The target is putative paraquat-inducible protein A from Sphingomonadaceae.

Target sequence: MSFPNETLDAAHRHSANHKAELERSEVCGCFFCEKAFAVKDIAEWVDDESGTALCPRCGVDAVIGSASGFPVADAKFIGAMRERWFN

Starting antibody Fv, with heavy (HC) and light (LC) variable domains each numbered sequentially: VH: QVQLQQSGPELEKPGASVKISCKASGYTFNGLIMNWVKQSHGKSLEWIGLILPKIGETSYNQKFRGKATLTVDKSSSTAYMDLLSLTSEDSAVYFCARGFFFSPRRDYWGSGTPVTVSS VL: DIELTQSPAIMSASPGEKVTMTCSASSSVKYIHWYQQKSGTSPKRWIYDTSKLVSGVPGRFSGSGSGNSYSLTISSVEAEDDATYYCQQQRLERLTFGSGTKVEIK

Computed backbone of the complex, before any changes:
Amino acid sequence: MSFPNETLDAAHRHSANHKAELERSEVCGCFFCEKAFAVKDIAEWVDDESGTALCPRCGVDAVIGSASGFPVADAKFIGAMRERWFN
Amino acid sequence: QVQLQQSGPELEKPGASVKISCKASGYTFNGLIMNWVKQSHGKSLEWIGLILPKIGETSYNQKFRGKATLTVDKSSSTAYMDLLSLTSEDSAVYFCARGFFFSPRRDYWGSGTPVTVSS
Amino acid sequence: DIELTQSPAIMSASPGEKVTMTCSASSSVKYIHWYQQKSGTSPKRWIYDTSKLVSGVPGRFSGSGSGNSYSLTISSVEAEDDATYYCQQQRLERLTFGSGTKVEIK
């Protein structure tokens, strides 16, 4: 089962300038290291317009929150995101 | 402002090793992937590898495995690259660069460290 | 390995001319980035995700393409555009840059 590129591109737009969205999210996922975590675990932010989270596990700015509507804790989805953006 | 300050030019003999530094300032060192790039005299760019400063994990271009070793010192916000067993093929300018390969945001590059391997 | 071949290697243009350069991939890629490098300086990302301009890049620049074939166009060159332009594809262990196109402004 694969995800359309359109979906993966839409999800990617939620990986930056997203502090408010992450604060509404029950779970966050990183599409570089493929780990899930709570927003409270995020300790470091890029100082940009609206805040961009750094993954608390690997440090990469590849975090998407569940409030985006994407299945950020789904291993297949996060794996597809990694493949599109890092492989 | 964000800066990547690289160590100065190196002149070495074949067979020697060199360690190049890249000191980051202006924002969180842990935050972005640190990349290293080789540019041979006026030619194209070759990606050497990357290191994740937060956890020290590396990924290398296969061509540079055994040639380059990437490390970080988080306490000094400095990334390092060791080049081993130098040959004339290693003569180039070496750049460190942050955050640019995997993000739509502005990239940051060091000014480059020239390495010359004489015969 | 994905090889990126850029054409032409060198071109000359007068101010106001339209310039187009190409980047051809040996295997299909999903998108590419473009970098500008002026003589004696480090490269800078110029166009990302095929067609999106990095903040501060003049609107006369555009990027397009898909699959194996990509291009960068400058609609009306200016003296400050004198530089070498590199395409780049990203795949973690096989990240590669193109051979480069040097643009010389007369």

All structures and binding changes here are computational predictions, not measurements.

## Round 1: LC 92 and 93

LC L92G+E93L is evaluated for its effect on binding, and the predicted call is favorable. In CDR-L3, LC G92 gives up the leucine's contact with target F32 but keeps the backbone hydrogen bond to target F86. LC L93 takes over against target F32, whereas the glutamate had no stable partner, and HC F100 gains contact with target D61. The target's aromatic ring may be easier to cover from position 93. Both substitutions enter the current lead.

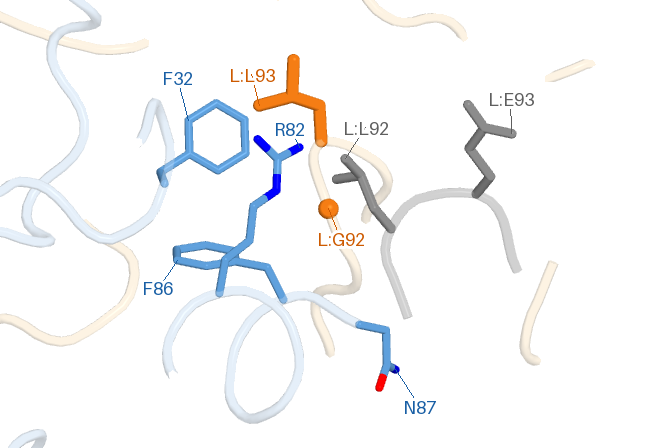
LC L92G+E93L near target F32, F86 and N87, with old side chains gray, new ones orange and target residues blue. Dashes in these pictures mark polar contacts in a single prediction; only those that persist from model to model count as bonds in the text.

## Round 2: HC 32 and 101

The computed guess is that HC L32F+F101N greatly weakens binding. In the current lead, HC L32 of CDR-H1 rests on target L54, while HC F101 of CDR-H3 covers target V60 and F86 and hydrogen-bonds through its backbone to target D61. The variant cannot be placed reliably, so its contacts are unknown. Crowding at position 32 or lost hydrophobic surface at 101 could be responsible. Both substitutions are dropped.

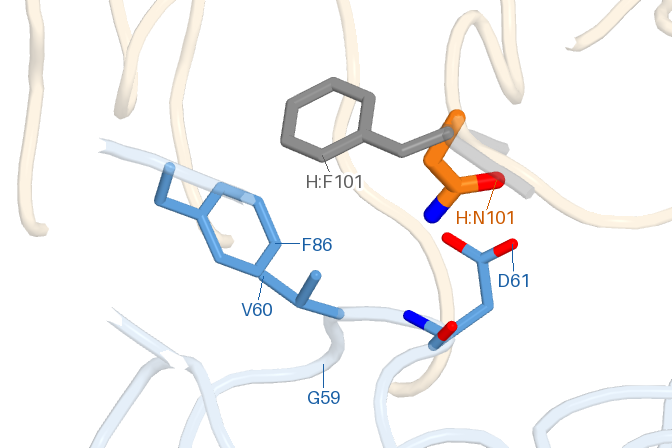
HC F101N, overlaid on the earlier design's pose, near target V60, D61 and F86.

## Round 3: HC 101 and 102

The HC F101L+F102Y variant's predicted affinity decreases. HC L101 still reaches target F86 but loses target V60 and D61. HC Y102 hydrogen-bonds to the backbone of target W85, yet stops packing against target F31 and W85 and loses its backbone bond to target D61. HC F100 and LC R91 also shed contacts. The paired phenylalanines seem to fit this largely hydrophobic patch better, and they stay.

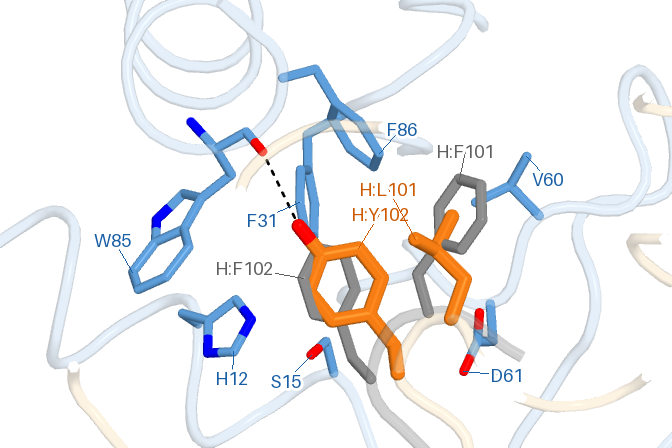
HC F101L+F102Y among target H12, F31, V60, D61, W85 and F86.

## Round 4: HC 54 and LC 31

For HC K54L + LC Y31V, predicted affinity is logged as maintained. In CDR-H2, the lysine lies along target P56 and R57, and the leucine shifts to target R57 and C58. In CDR-L1, the short valine loses the tyrosine's contact with target W85. Either both effects are small or they cancel. The current lead is unchanged.

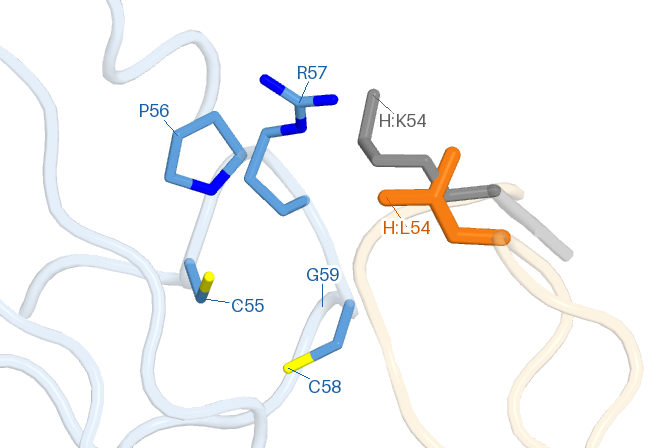
HC K54L beside target P56, R57 and C58.

## Round 5: HC 106

Our model estimates that HC R106H does not appreciably change binding. Neither side chain at this CDR-H3 position engages the target steadily, which probably explains the indifference. LC R91 loses contact with target N87 at no evident cost. The substitution is not kept.

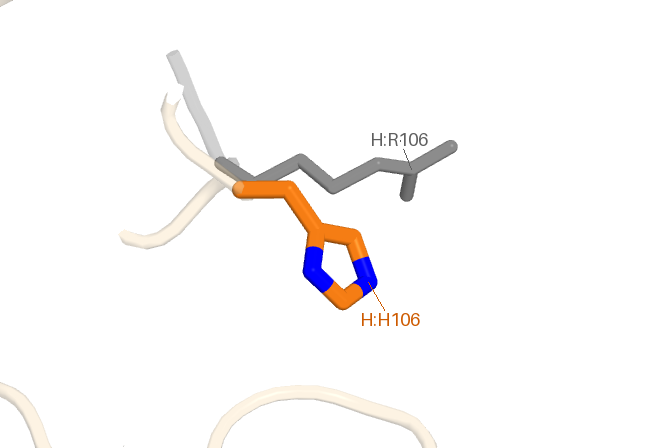
HC R106H, with no target residue near enough to draw.

## Round 6: HC 101

Introducing HC F101R is expected to lower binding. The arginine retains target F86 and the backbone bond to target D61, and adds hydrogen bonds to target H12 and the D61 backbone. However, it leaves target V60, while HC F100 loses target L54 and D61 and HC F102 loses target F31. New polar bonds apparently cannot repay the lost packing, so phenylalanine stays.

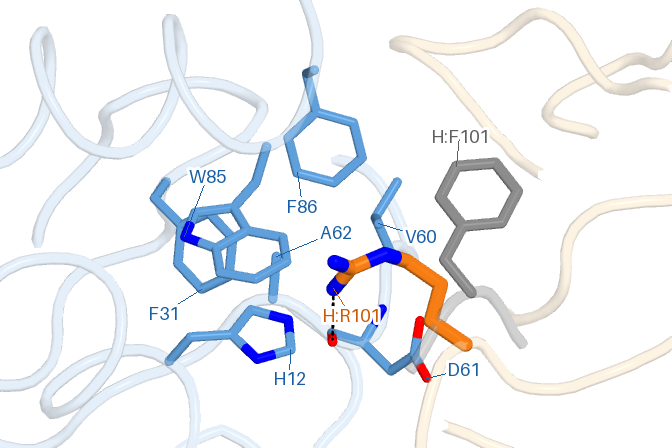
HC F101R near target H12, V60, D61 and F86.

## Round 7: HC 105

HC R105I is assessed for its effect on binding, and the computed call is neutral. This CDR-H3 position trades arginine's contact with target D48 for isoleucine's with target V46, and LC R91 loses target N87. Each side chain finds a chemically suitable neighbor, perhaps of similar worth. The current lead stands.

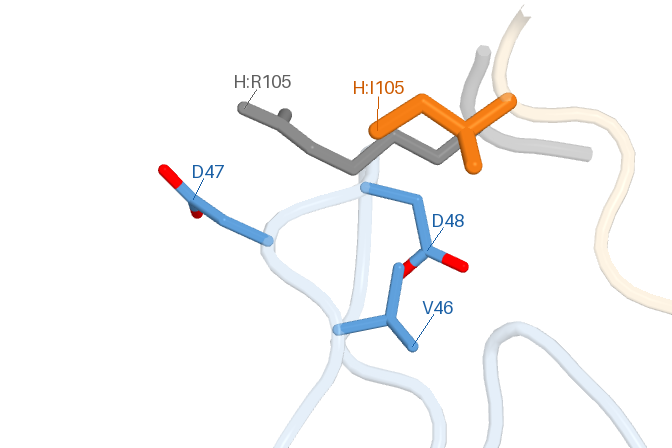
HC R105I beside target V46, D47 and D48.

## Round 8: HC 52

The model's guess is that HC L52I strengthens binding. The CDR-H2 leucine only grazes target C58, whereas isoleucine settles against target F32 and V60. The two are equal in size, so moving the branch closer to the backbone probably gives a better match to this hydrophobic surface. The substitution joins the current lead.

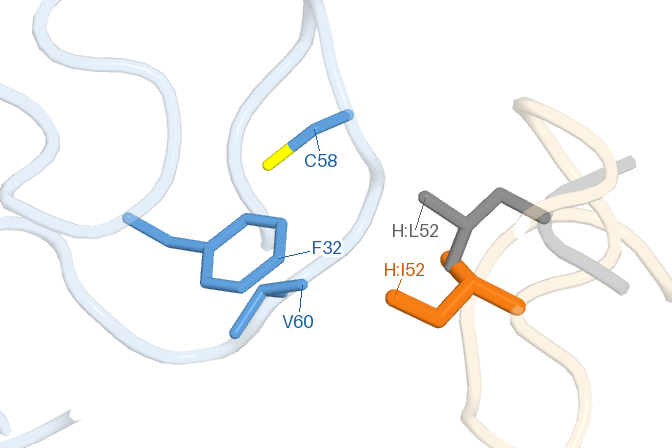
HC L52I with target F32, C58 and V60.

## Round 9: HC 105 and LC 31

The predicted affinity of the HC R105I + LC Y31K variant is maintained. The isoleucine again meets target V46, replacing arginine's contacts with target D47 and D48. LC K31 abandons target W85 and merely brushes target H12, and HC P104 loses target N17. These contacts appear to contribute little on balance. Neither substitution is kept.

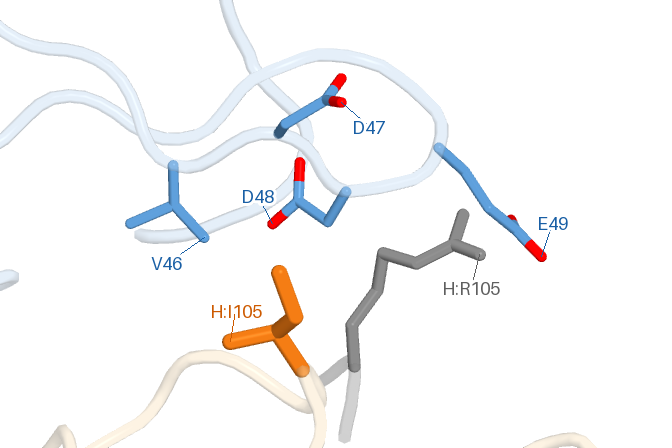
HC R105I near target V46, D47, D48 and E49.

## Round 10: LC 31

For LC Y31W, modelled affinity is logged as about the same. The larger ring keeps target W85 and also reaches target H12. Elsewhere, HC R105 gains target E49 and HC P104 loses target N17. Together with the valine and lysine variants, this suggests that LC 31 is a tolerant position. Tyrosine remains.

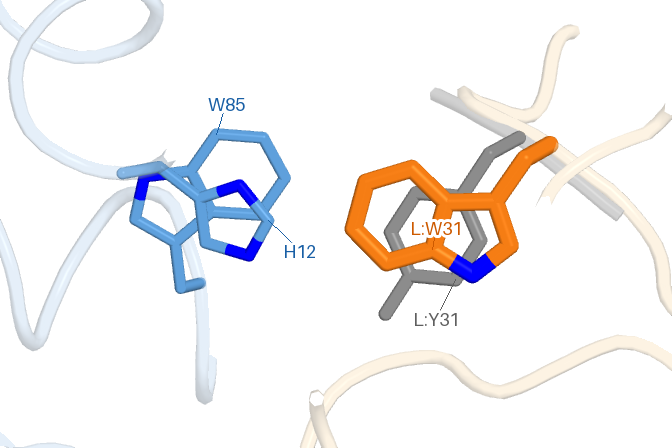
LC Y31W beside target H12 and W85.

## Round 11: HC 104

Our model estimates that HC P104N leaves binding essentially unchanged. The CDR-H3 proline leans on target N17, while asparagine makes only glancing contact with target N17, D48 and E49. Neither proline's rigidity nor its packing seems essential here. The substitution is set aside.

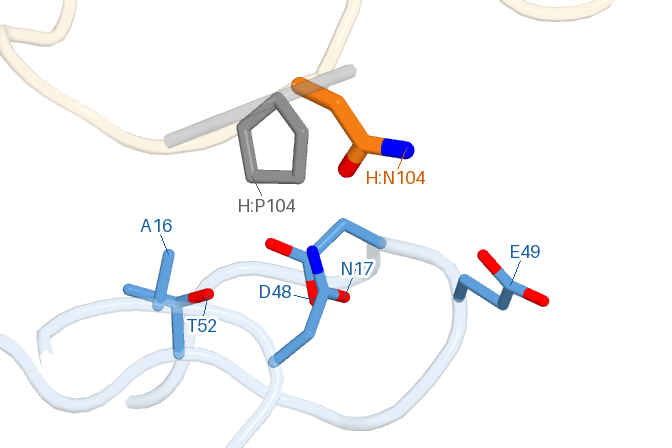
HC P104N near target N17, D48 and E49.

## Round 12: HC 30, 54 and 100

Introducing HC N30T+K54R+F100R is predicted to raise binding. Where HC F100 lay against target V46 and D61, arginine forms salt bridges with target D48 and D61. HC R54 keeps the lysine's contacts with target R57 and C58 and adds a hydrogen bond to the backbone of target P56. HC T30, like the asparagine before it, hardly meets the target.

HC L32 also gains a backbone bond to target G59, while HC S103 loses hydrogen bonds to both aspartates and HC P104 leaves target N17. Charge pairing in this acidic patch is a plausible source of the gain, but no substitution is tested alone. All three are carried forward.

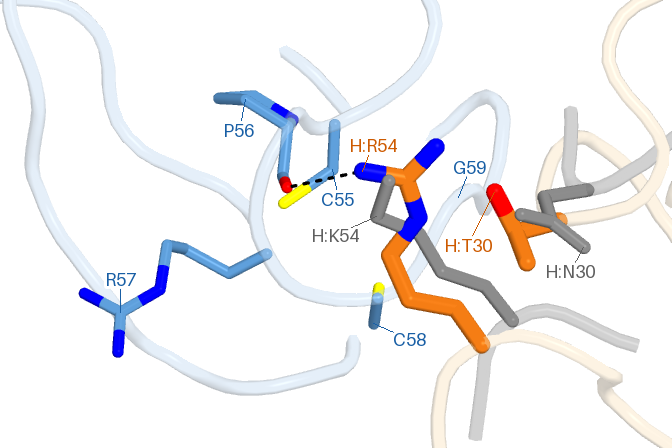
HC N30T+K54R near target P56, R57, C58 and G59.

## Round 13: HC 31

HC G31T is evaluated, and the predicted effect on binding is favorable. The CDR-H1 glycine only skims target E44, L54 and G59, whereas threonine sits against target E44 and L54. It probably fills a small gap, with a hydroxyl and a methyl that suit the mixed polar and nonpolar surroundings. It becomes part of the current lead.

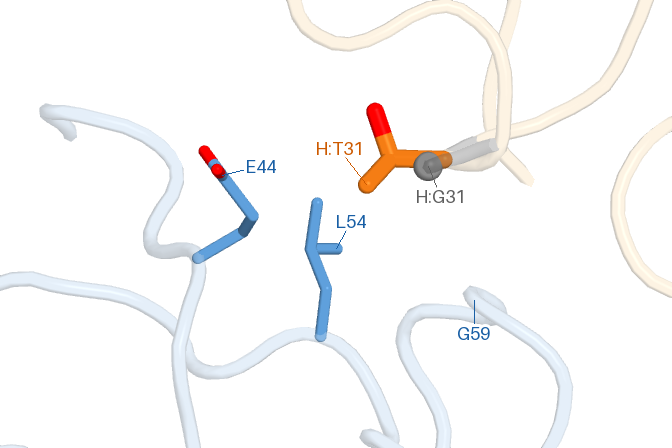
HC G31T with target E44, L54 and G59.

## Round 14: LC 92

The computed guess is that LC G92L sharply weakens binding. Glycine lightly touches target W85 and F86, and the restored leucine presses against target F86 and N87. Added contact does not itself explain the loss. With LC L93 now next door, the loop may need glycine's small size or backbone freedom. Glycine is retained.

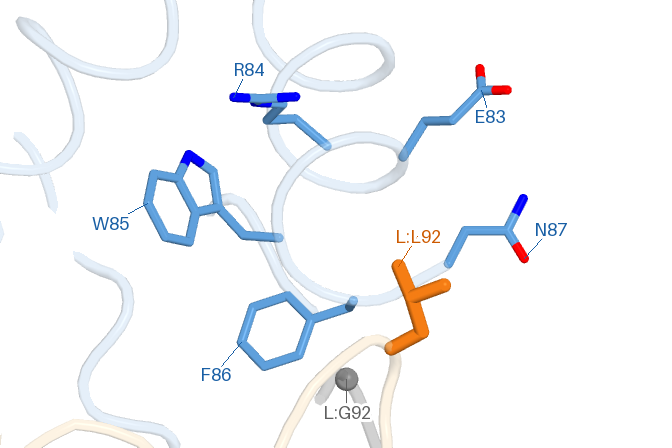
LC G92L near target W85, F86 and N87.

## Round 15: HC 56 and LC 30

The HC G56D + LC K30N variant's predicted affinity decreases greatly. In CDR-L1, asparagine keeps contact with target W85 and removes a positive charge near target R84, which ought to help. HC 56 has no stable target partner before or after, yet HC R100 loses its salt bridge to target D61. Replacing the glycine might distort CDR-H2, but the contacts cannot assign the blame. Both substitutions are discarded.

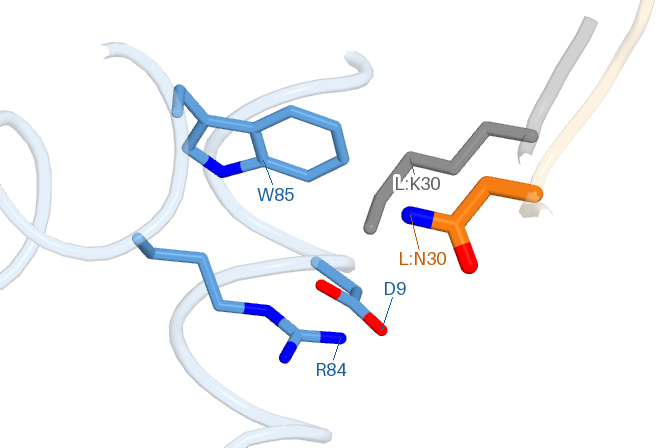
LC K30N near target D9, R84 and W85.

## Round 16: HC 32

For HC L32H, predicted affinity is logged as worsened. Histidine loses both the leucine's packing against target L54 and its backbone bond to target G59. HC T28 also lets go of target E44, and HC R100 of target D48, although HC S103 gains bonds to target D61. A polar ring seems a poor replacement for an aliphatic side chain here, so leucine stays.

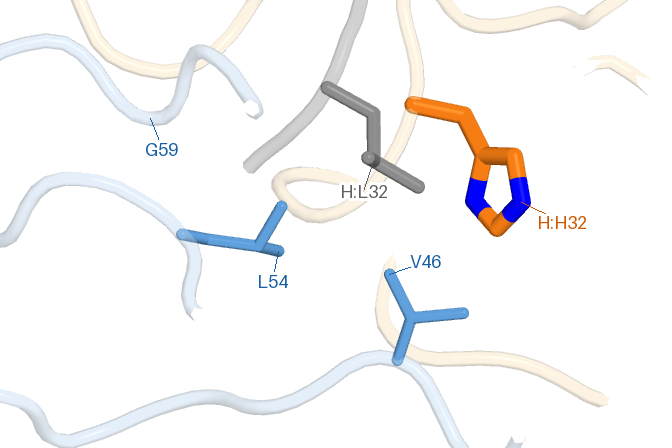
HC L32H with target V46, L54 and G59.

## Round 17: HC 28

Our model estimates that HC T28K greatly diminishes binding. In CDR-H1, lysine replaces threonine's hydrogen bond to target E44 with a salt bridge. However, HC R100 loses its bridges to target D48 and D61, and new hydrogen bonds from HC S103 and R105 do not appear to compensate. The longer side chain may shift how the loops sit, so an attractive local pairing can be costly elsewhere. Threonine is kept.

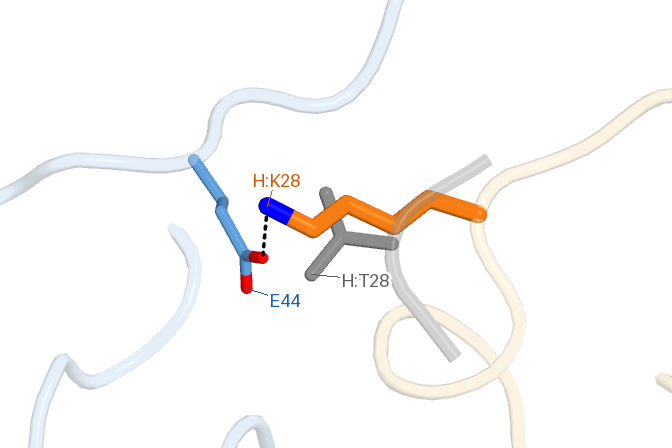
HC T28K beside target E44.

## What the target wants

The best design is the lead from round 13, carrying HC N30T+G31T+L52I+K54R+F100R and LC L92G+E93L. It has a confidently modelled interface and is predicted to bind far better than the starting antibody.

Final sequence: VH: QVQLQQSGPELEKPGASVKISCKASGYTFTTLIMNWVKQSHGKSLEWIGLIIPRIGETSYNQKFRGKATLTVDKSSSTAYMDLLSLTSEDSAVYFCARGRFFSPRRDYWGSGTPVTVSS VL: DIELTQSPAIMSASPGEKVTMTCSASSSVKYIHWYQQKSGTSPKRWIYDTSKLVSGVPGRFSGSGSGNSYSLTISSVEAEDDATYYCQQQRGLRLTFGSGTKVEIK

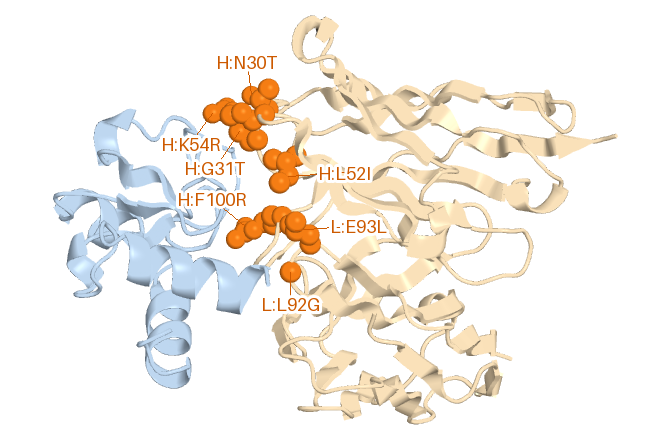
The final complex, with the target pale blue, the binder pale orange and side chains that differ from the start as orange spheres.

The predictions favor a hydrophobic center. Phenylalanines at HC 101 and 102 cover target F31, V60, W85 and F86 and hold target D61 through their backbones. Isoleucine at HC 52 and leucine at LC 93 meet target F32, with glycine preferred at LC 92. In CDR-H1, threonines at HC 28 and 31 and leucine at HC 32 suit target E44 and L54.

Arginines at HC 100, facing target D48 and D61, and at HC 54, facing the backbone of target P56, are favored as part of a group that includes HC T30. LC 31 and HC 104 to 106 appear tolerant, with no gain from the substitutions tried.

The predictions argue against replacing HC F101 or placing a ring at HC 32, leucine at LC 92 or lysine at HC 28, and against combining HC G56D with LC K30N. Several weaker variants lose an HC R100 salt bridge, so any new contact is best judged alongside what it disturbs across the interface.